Side-chain replacements in a minibinder against very-short-patch-repair endonuclease

The starting design was a 63-residue minibinder with three helices, modelled against very-short-patch-repair endonuclease.

Target sequence: MSGFNANRVEVVRPGVSRTYAHLRVRRRVVPKDQLVRIGIYPVTSLERTLVDVARDCPLELAVPMLDHALRGQSTTLPALGSAVERCAEVVGTRMVETALELADERRESVAESICAVRFFEHGVVGFVPQVNIFDAEHWLGRVDFCCEEAKVVVEVDGMGKYSLGSGDPGRELEKEKLRESAITAAGYRVVRLTWRQLFRSEPFARIRSVTAERLASI

Starting binder: MEKAIILLKPYKIAYFISKMEKKSKKYLKKLFRRANKKIAKYGGPELSEEDIEEIIKFLSKKF

Computed backbone of the complex, before any changes:
């Protein structure tokens, strides 16, 4: 559950901690180089805001925001690291470091970012995002996650999988079946996760087991 | 005042990442308007509508 209350604007003052119906005043110090001006009001820079998200929110919220900012080239990991070093806060710094270690600009959706967080939480190792799969010299597709050693592929459906914005659904479904068949024929085990499965632990225990079995049979 | 208003937006930025930009802008405007009287106690005058629009524009452009 997020540590941020959706019903409140947040501001900071040194030595003050107060909660009102629509405002949260936090006891924090923000160095000048982590502020930008909007009119007469200082606000936290993008980097400081993302560090604060990583400190105050669960990884399943923080990592998608980090991935998105990195993928969009709004910031860099070095800039975020410098922002962490400039923070006076000690509590939660390990959480920020973990979020930055997990962040990866290659992920293309919130679902992929959450999936990566779940891999971390469940000890699922060896999966690389956005891997191109080949049969000899023939490109078969780019998959969301792949553990090449085990030949396991994980594909993740987003929250709006049935969205009309996907173009021609019938043709897209046929293409997906053909792609998956080709990847399977190349020796890969394909595991497909729905959005809801991202919030259950059983699918990730299963992925870990399948991966381990395939590694042991090599 | 020793400190001006400093906006920490982890939830609003996370909500923006969830692809609901239209909903996020409407939500953020409402949130700032409701908080406005208390914000003035901690950092200067109440936010004008122009101030709110500028803050939301800044948050939107970082995504």
């Amino acid at each position: 559950m997020s540590g941020f209350n959706a019903n409140r604007v947040e501001v900071v003052r040194p030595g003050v901690s107060r909660t009102y119906a629509h405002l949260r005043v936090r006891r924090r110090v923000v160095p000048k180089d982590q502020l930008v001006r909007i009119g007469i009001y200082p606000v936290t820079s993008l980097e400081r805001t993302l560090v604060d998200v990583a400190r105050d929110c669960p990884l399943e919220l923080a990592v998608p925001m980090l991935d998105h900012a990195l993928r969009g080239q709004s910031t860099t990991l070095p800039a975020l690291g410098s922002a962490v070093e400039r923070c006076a806060e000690v509590v939660g710094t390990r959480m920020v470091e973990t979020a930055l270690e997990l962040a990866d600009e290659r992920r293309e959706s919130v679902a992929e970012s959450i999936c990566a967080v779940r891999f971390f939480e469940h000890g699922v190792v060896g999966f690389v995002p956005q891997v191109n799969i080949f049969d000899a010299e023939h490109w078969l597709g780019r998959v969301d996650f792949c553990c090449e050693e085990a030949k396991v592929v994980v594909e993740v459906d987003g929250m709006g999988k049935y969205s009309l914005g996907s173009g021609d659904p019938g043709r897209e479904l046929e293409k997906e079946k053909l792609r998956e068949s080709a990847i399977t024929a190349a020796g890969y085990r394909v595991v497909r996760l729905t959005w809801r499965q991202l919030f259950r632990s059983e699918p990730f225990a299963r992925i870990r087991s399948v991966t381990a079995e395939r590694l042991a049979s090599i | 005042m020793e400190k001006a208003i400093i906006l920490l937006k982890p939830y609003k930025i996370a909500y923006f990442i969830s692809k609901m930009e239209k909903k996020s802008k409407k939500y953020l405007k409402k949130l700032f308007r409701r908080a406005n009287k208390k914000i003035a106690k901690y950092g200067g005058p109440e936010l004008s509508e122009e101030d709110i629009e500028e803050i939301i524009k800044f948050l939107s452009k970082k995504f």

The binder's second helix lay against the target's Val9, Tyr20, His22 and Leu23. Its third helix rested on the target's Val36 and Ile38, while Ile13 in its first helix reached the target's Met65. All structures and binding outcomes here were computed, and none was measured.

The binder bearing R34A was predicted to stick to the target about as well as the starting design. Arg34, in the second helix, had leaned on the target's His22, and alanine kept that contact, so the long charged side chain seemed dispensable. The replacement was not kept.

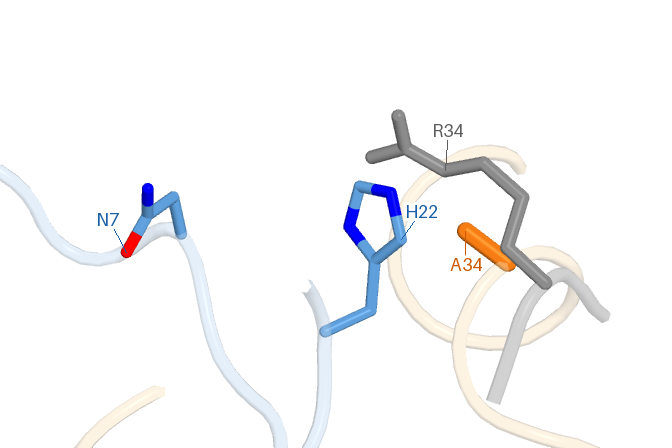
R34A near the target's Asn7 and His22, with the old side chain gray, the new one orange and target residues blue. These views use one predicted model apiece and draw its polar contacts as dashes; the discussion ignores those that don't recur across predictions.

The predicted consequence of L7W was preserved binding. Leucine and tryptophan both touched the target's Val11 from the binder's N-terminal loop. Other contacts came and went, but the larger ring brought no net benefit, and Leu7 stayed.

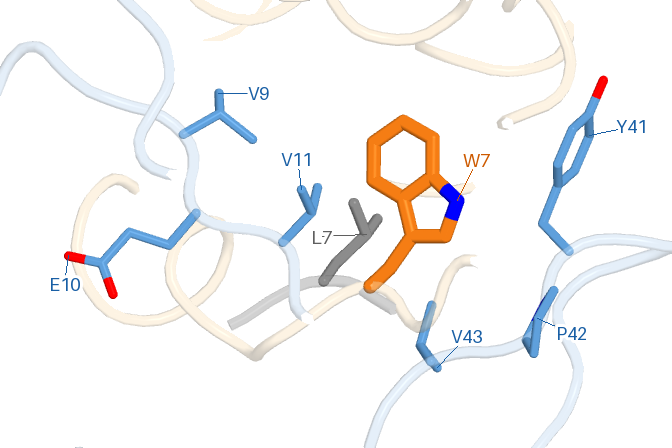
L7W beside the target's Val9, Glu10 and Val11.

For L7A with Y11K, the computed effect on binding was roughly null. Leu7 had touched the target's Val11, while Tyr11, in the first helix, had no consistent partner. The variant could not be placed reliably on the target, so its contacts offered no explanation, and it was dropped.

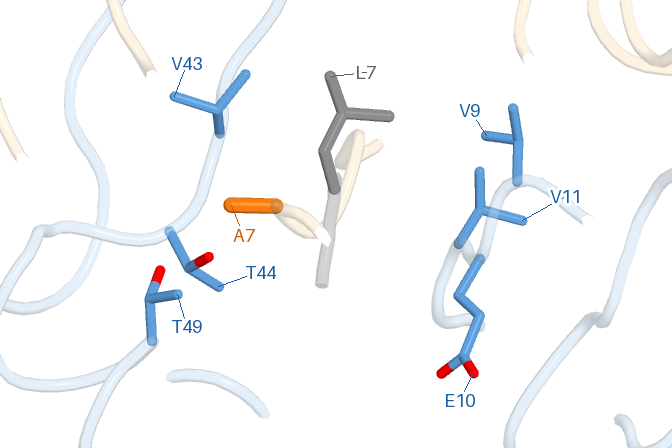
L7A laid onto the earlier design's pose, near the target's Val11, Val43 and Thr44.

With P10S and P45V, the binder was expected to hold on about as well as the running best. Neither residue at binder position 10 engaged the target steadily. Loop residue Pro45 had touched the target's Ile40 and made a backbone hydrogen bond to Tyr41. Valine lost both, perhaps offset by new contacts elsewhere, and neither replacement was kept.

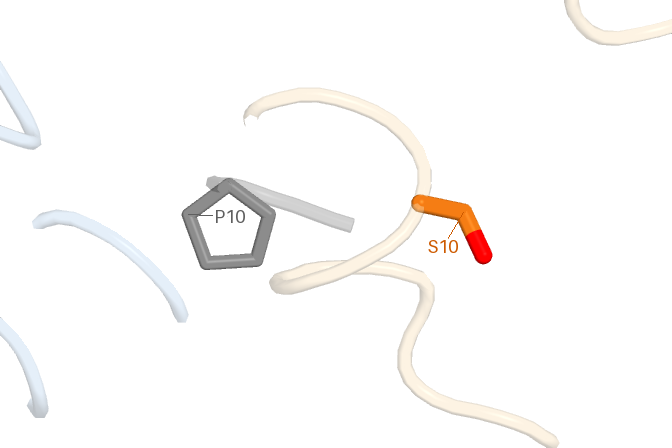
P10S, with the old binder laid onto the new pose and no target residue close enough to draw.

K3P with A4P strengthened predicted binding. In the N-terminal loop, Lys3 had lacked a steady partner and Ala4 had only grazed the target's Val12 and Pro42. Now Pro3 lay against the target's Ile40 and Tyr41, Pro4 met its Val11, and the binder's Ile6 reached its Val43. Proline restricts the backbone and offers a nonpolar ring, which may have settled the loop onto these hydrophobic residues. Neither replacement was tested alone, and the pair became the running best.

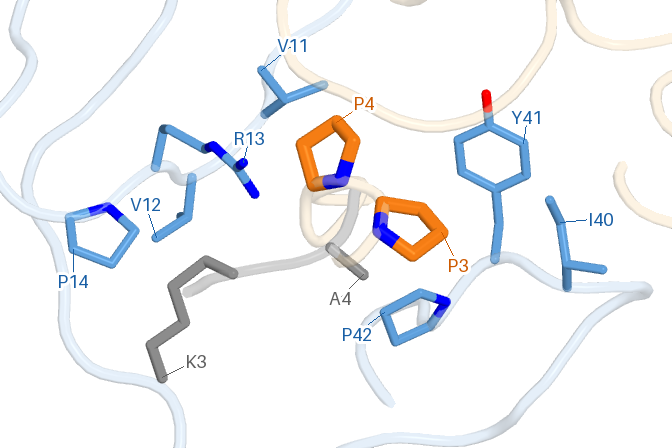
K3P and A4P beside the target's Val11, Ile40 and Tyr41.

The computed effect of K62R on binding was strongly favorable. Near the binder's C terminus, Lys62 had made a backbone hydrogen bond to the target's Ser74, whereas arginine only brushed Gly72 and Ser74, which hardly explained the gain. Farther away, the binder's Pro4 and Gly43 engaged the target's Arg13 and its Lys38 met His22, while its Tyr27 and Leu31 let go of the target's Ala6 to Arg8 stretch. The benefit may therefore have come from a reseating of the binder. Arg62 was carried forward with both prolines.

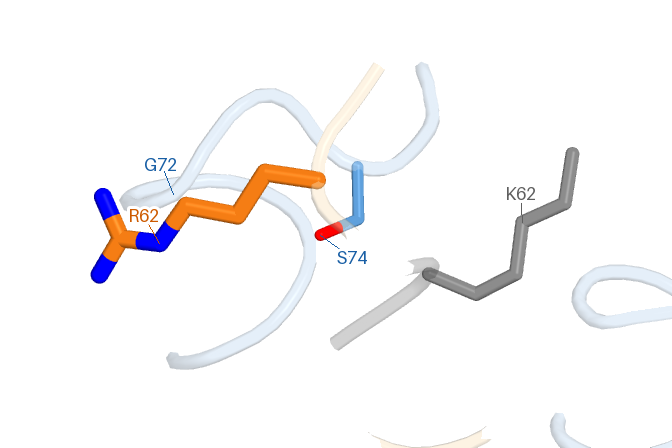
K62R near the target's Gly72 and Ser74, with the old binder laid onto the new pose.

The binder bearing I55V was predicted to stick far worse than the running best. Both side chains touched the target's Ile38 from the third helix, but valine is a carbon shorter and may have filled the space less well. The binder's Pro4 and Lys38 also lost their contacts with the target's Arg13 and His22. Ile55 stayed.

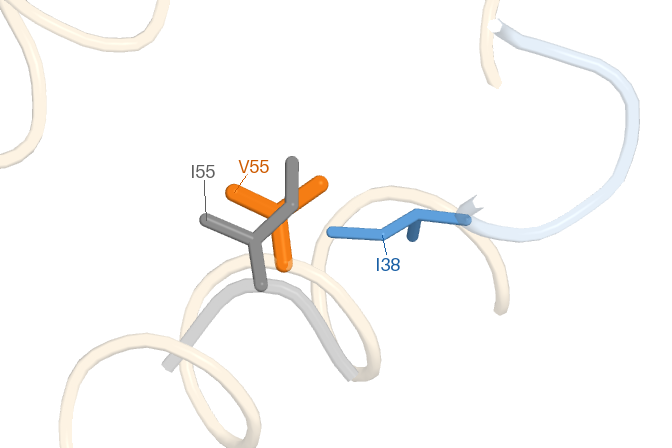
I55V against the target's Ile38.

R34A, now made in the new running best, left predicted binding about the same. Neither arginine nor alanine had a regular partner on the target in this pose, which fitted the indifference. It was not adopted.

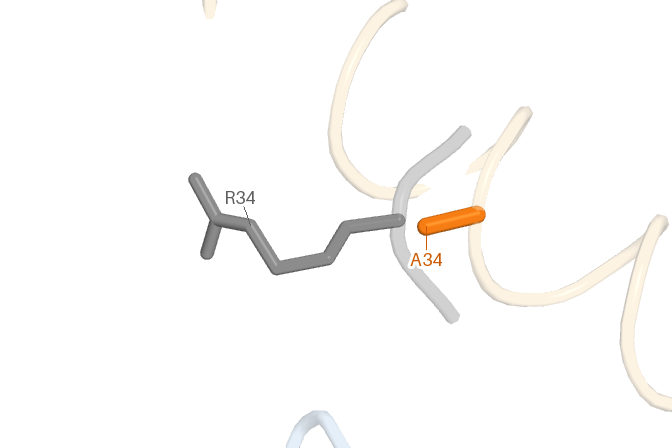
R34A, with no target residue near enough to be drawn.

For E21Q, the modelled effect on binding was strongly unfavorable. Neither side chain at this first-helix position touched the target consistently, so direct contacts did not explain the loss. Removing the charge may have acted indirectly, since the neighboring binder residue Met20 moved from the target's Met1 to Trp195. Glu21 was retained.

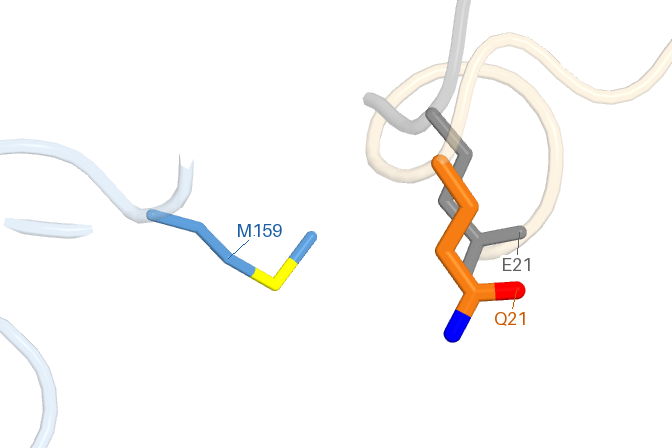
E21Q near the target's Met159.

With P10I, the binder was expected to hold on much less well than the running best. Pro10, early in the first helix, now sat against the target's Arg8 and Glu10. Isoleucine met Ala6 and Arg8 instead, and the binder's Ile6 lost the target's Val43. Serine had been tolerated in a paired variant before Pro10 had these partners, so proline probably mattered in this particular pose. It stayed.

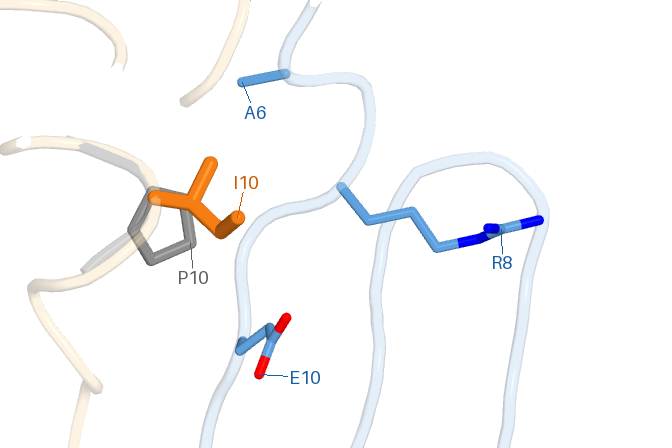
P10I among the target's Ala6, Arg8 and Glu10.

The predicted consequence of P10D with F58W was greatly weakened binding. Asp10 gained a hydrogen bond to the backbone of the target's Glu10 but brought a negative charge close to that acidic side chain. In the third helix, Trp58 kept phenylalanine's contacts with the target's Val36, Ile38 and Ser45 and added Leu46. Repulsion or extra bulk could have been responsible, and both replacements were discarded.

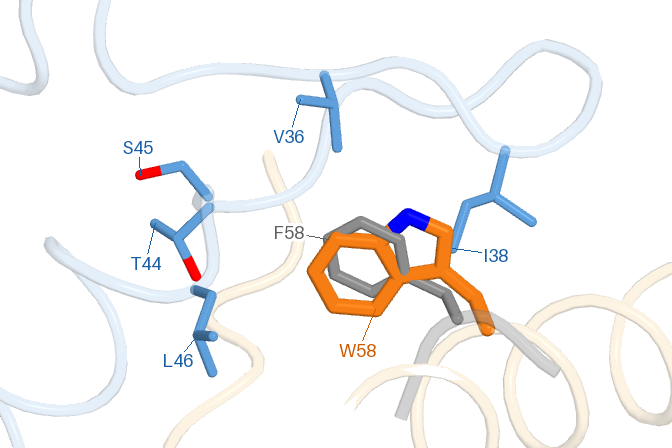
F58W beside the target's Val36, Ile38, Ser45 and Leu46.

For P45V with F63L, the computed effect on binding was highly unfavorable. Pro45 had rested on the target's Val11 and Tyr41, whereas valine kept only a link to Tyr41, through a backbone hydrogen bond. The binder's last residue moved from the target's Ser74 to His68. P45V had been tolerated in an earlier pairing and pose, so the blame could not be assigned. Neither was kept.

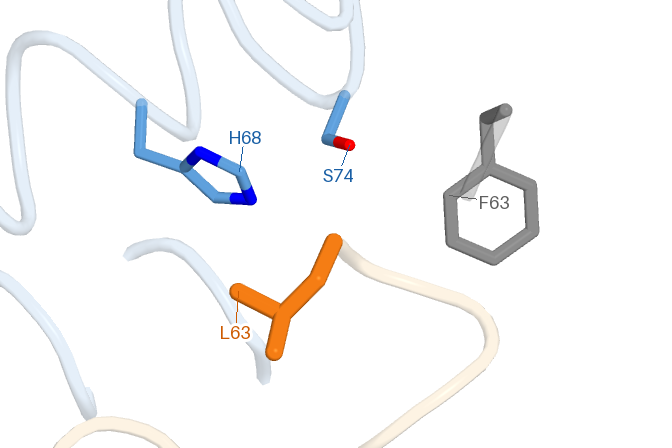
F63L near the target's His68 and Ser74, with the old binder laid onto the new pose.

The binder bearing I6F and E46K was predicted to stick far less well than the running best. Phe6 kept isoleucine's contacts with the target's Tyr41 and Val43 and its backbone hydrogen bonds to Pro42 and Thr44, and also reached Val9 and Val11. Lys46, however, lost the backbone hydrogen bond that loop residue Glu46 had made to the target's Tyr41. Either change may have disturbed this shared patch, and both were dropped.

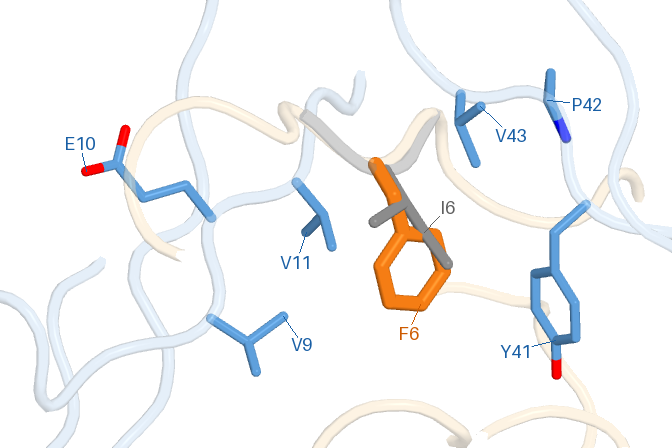
I6F among the target's Val9, Val11, Tyr41 and Val43.

K9N sharply weakened predicted binding. From the first helix, Lys9 had formed salt bridges with the target's Glu10 and Asp56 and lain along Asp52 and Val53, despite the like charge of Arg26 nearby. The shorter, neutral asparagine kept only Asp52, and the pose shifted. This acidic patch apparently needed a long, positive side chain, so Lys9 stayed.

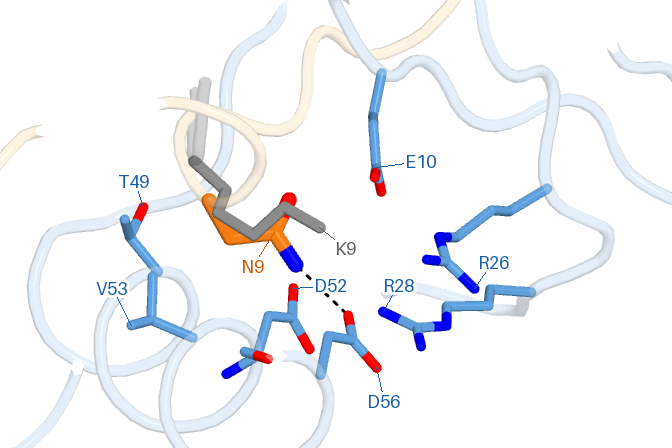
K9N near the target's Glu10, Asp52, Val53 and Asp56.

The modelled effect of L7K on binding was markedly unfavorable. Leu7 now lay against the target's Glu10, Val12 and Arg26. Lysine kept the backbone hydrogen bond to Glu10 and formed salt bridges with Glu10 and Asp56, but came close to the target's Arg26 and Arg28. The pose shifted, and the binder's Lys9 lost the target's Asp52 and Val53. Unlike the uncharged residues tolerated here earlier, lysine may have suffered repulsion and competed with Lys9. It was not kept.

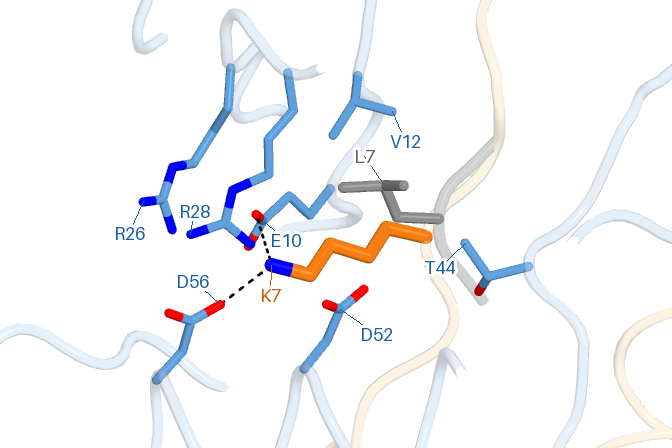
L7K among the target's Glu10, Arg26, Arg28 and Asp56.

With K38E, the binder was expected to hold on far more weakly than the running best. Lys38 had leaned on the target's His22 from the second helix, while glutamate met Tyr20 and Leu23 instead. The binder's Gly43 also lost its backbone hydrogen bond to the target's Arg13. No charge clash was evident to explain the size of the loss. Lys38 stayed.

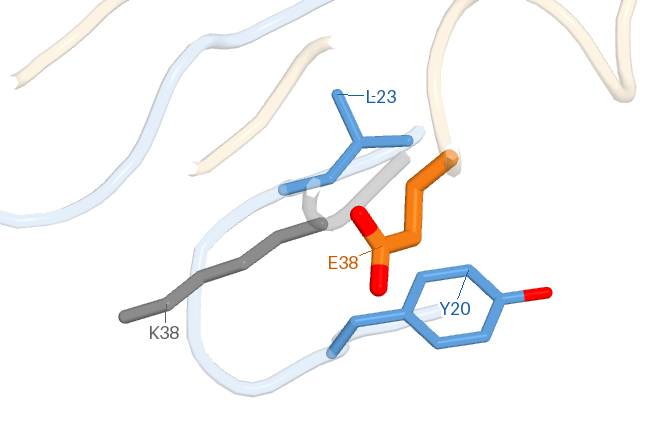
K38E near the target's Tyr20 and Leu23, with the old binder laid onto the new pose.

The predicted consequence of I13T was much weaker binding. Ile13 had nestled among the target's Phe4, Val53, Leu61 and Met65. Threonine reached only Leu61, and the pose shifted, suggesting that a smaller, polar side chain could not anchor the first helix in this hydrophobic pocket. Ile13 was retained.

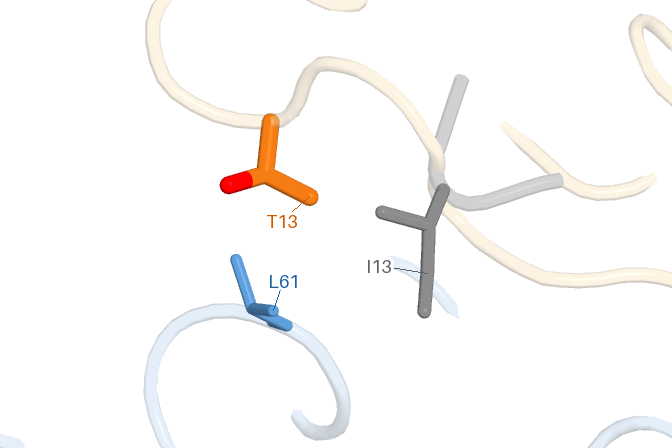
I13T beside the target's Leu61.

For L7D with P10D, the computed effect on binding was strongly unfavorable. Asp7 gained a salt bridge to the target's Arg28 but lost leucine's contact with Val12 and sat near the acidic Glu10 and Asp52. Asp10 also approached the target's Glu10, which lost its salt bridge with the binder's Lys9. Charge repulsion was a plausible cause, though neither replacement was isolated, and both were discarded.

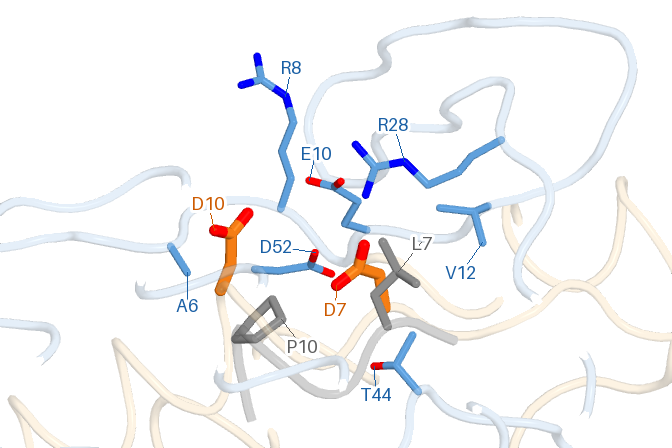
L7D and P10D near the target's Glu10, Arg28 and Asp52.

The best design overall carried K3P, A4P and K62R. It was predicted to bind far better than the start, with a confidently modelled interface.

Final binder: MEPPIILLKPYKIAYFISKMEKKSKKYLKKLFRRANKKIAKYGGPELSEEDIEEIIKFLSKRF

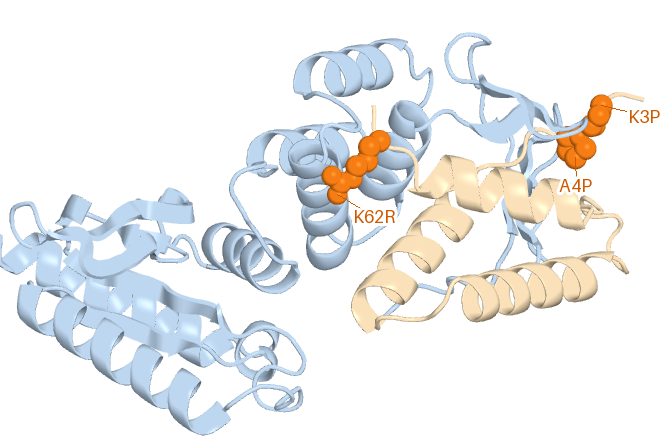
The whole final complex, with the target pale blue, the binder pale orange and side chains that differ from the start as orange spheres.

Taken together, the predictions favored a binder whose N-terminal loop lay along the target's strands, with prolines at positions 3 and 4 near the target's Val11, Arg13, Ile40 and Tyr41, and backbone hydrogen bonds from binder positions 5 to 7. They favored a long positive side chain at binder position 9 for the target's Glu10 and Asp56, and full-sized hydrophobic ones at 13, for the pocket around Leu61 and Met65, and at 55, for Ile38. Arg62, Pro10, Glu21 and Lys38 were also preferred in the binder, for less clear reasons, while position 34 accepted alanine.

In the final pose, the predictions argued against charge at binder position 7, against added acids near the target's Glu10, and against shrinking the hydrophobic anchors. Larger aromatics at binder positions 6 and 58 reached more of the target but appeared only in pairs predicted to bind far worse, so extra contact alone was a poor guide.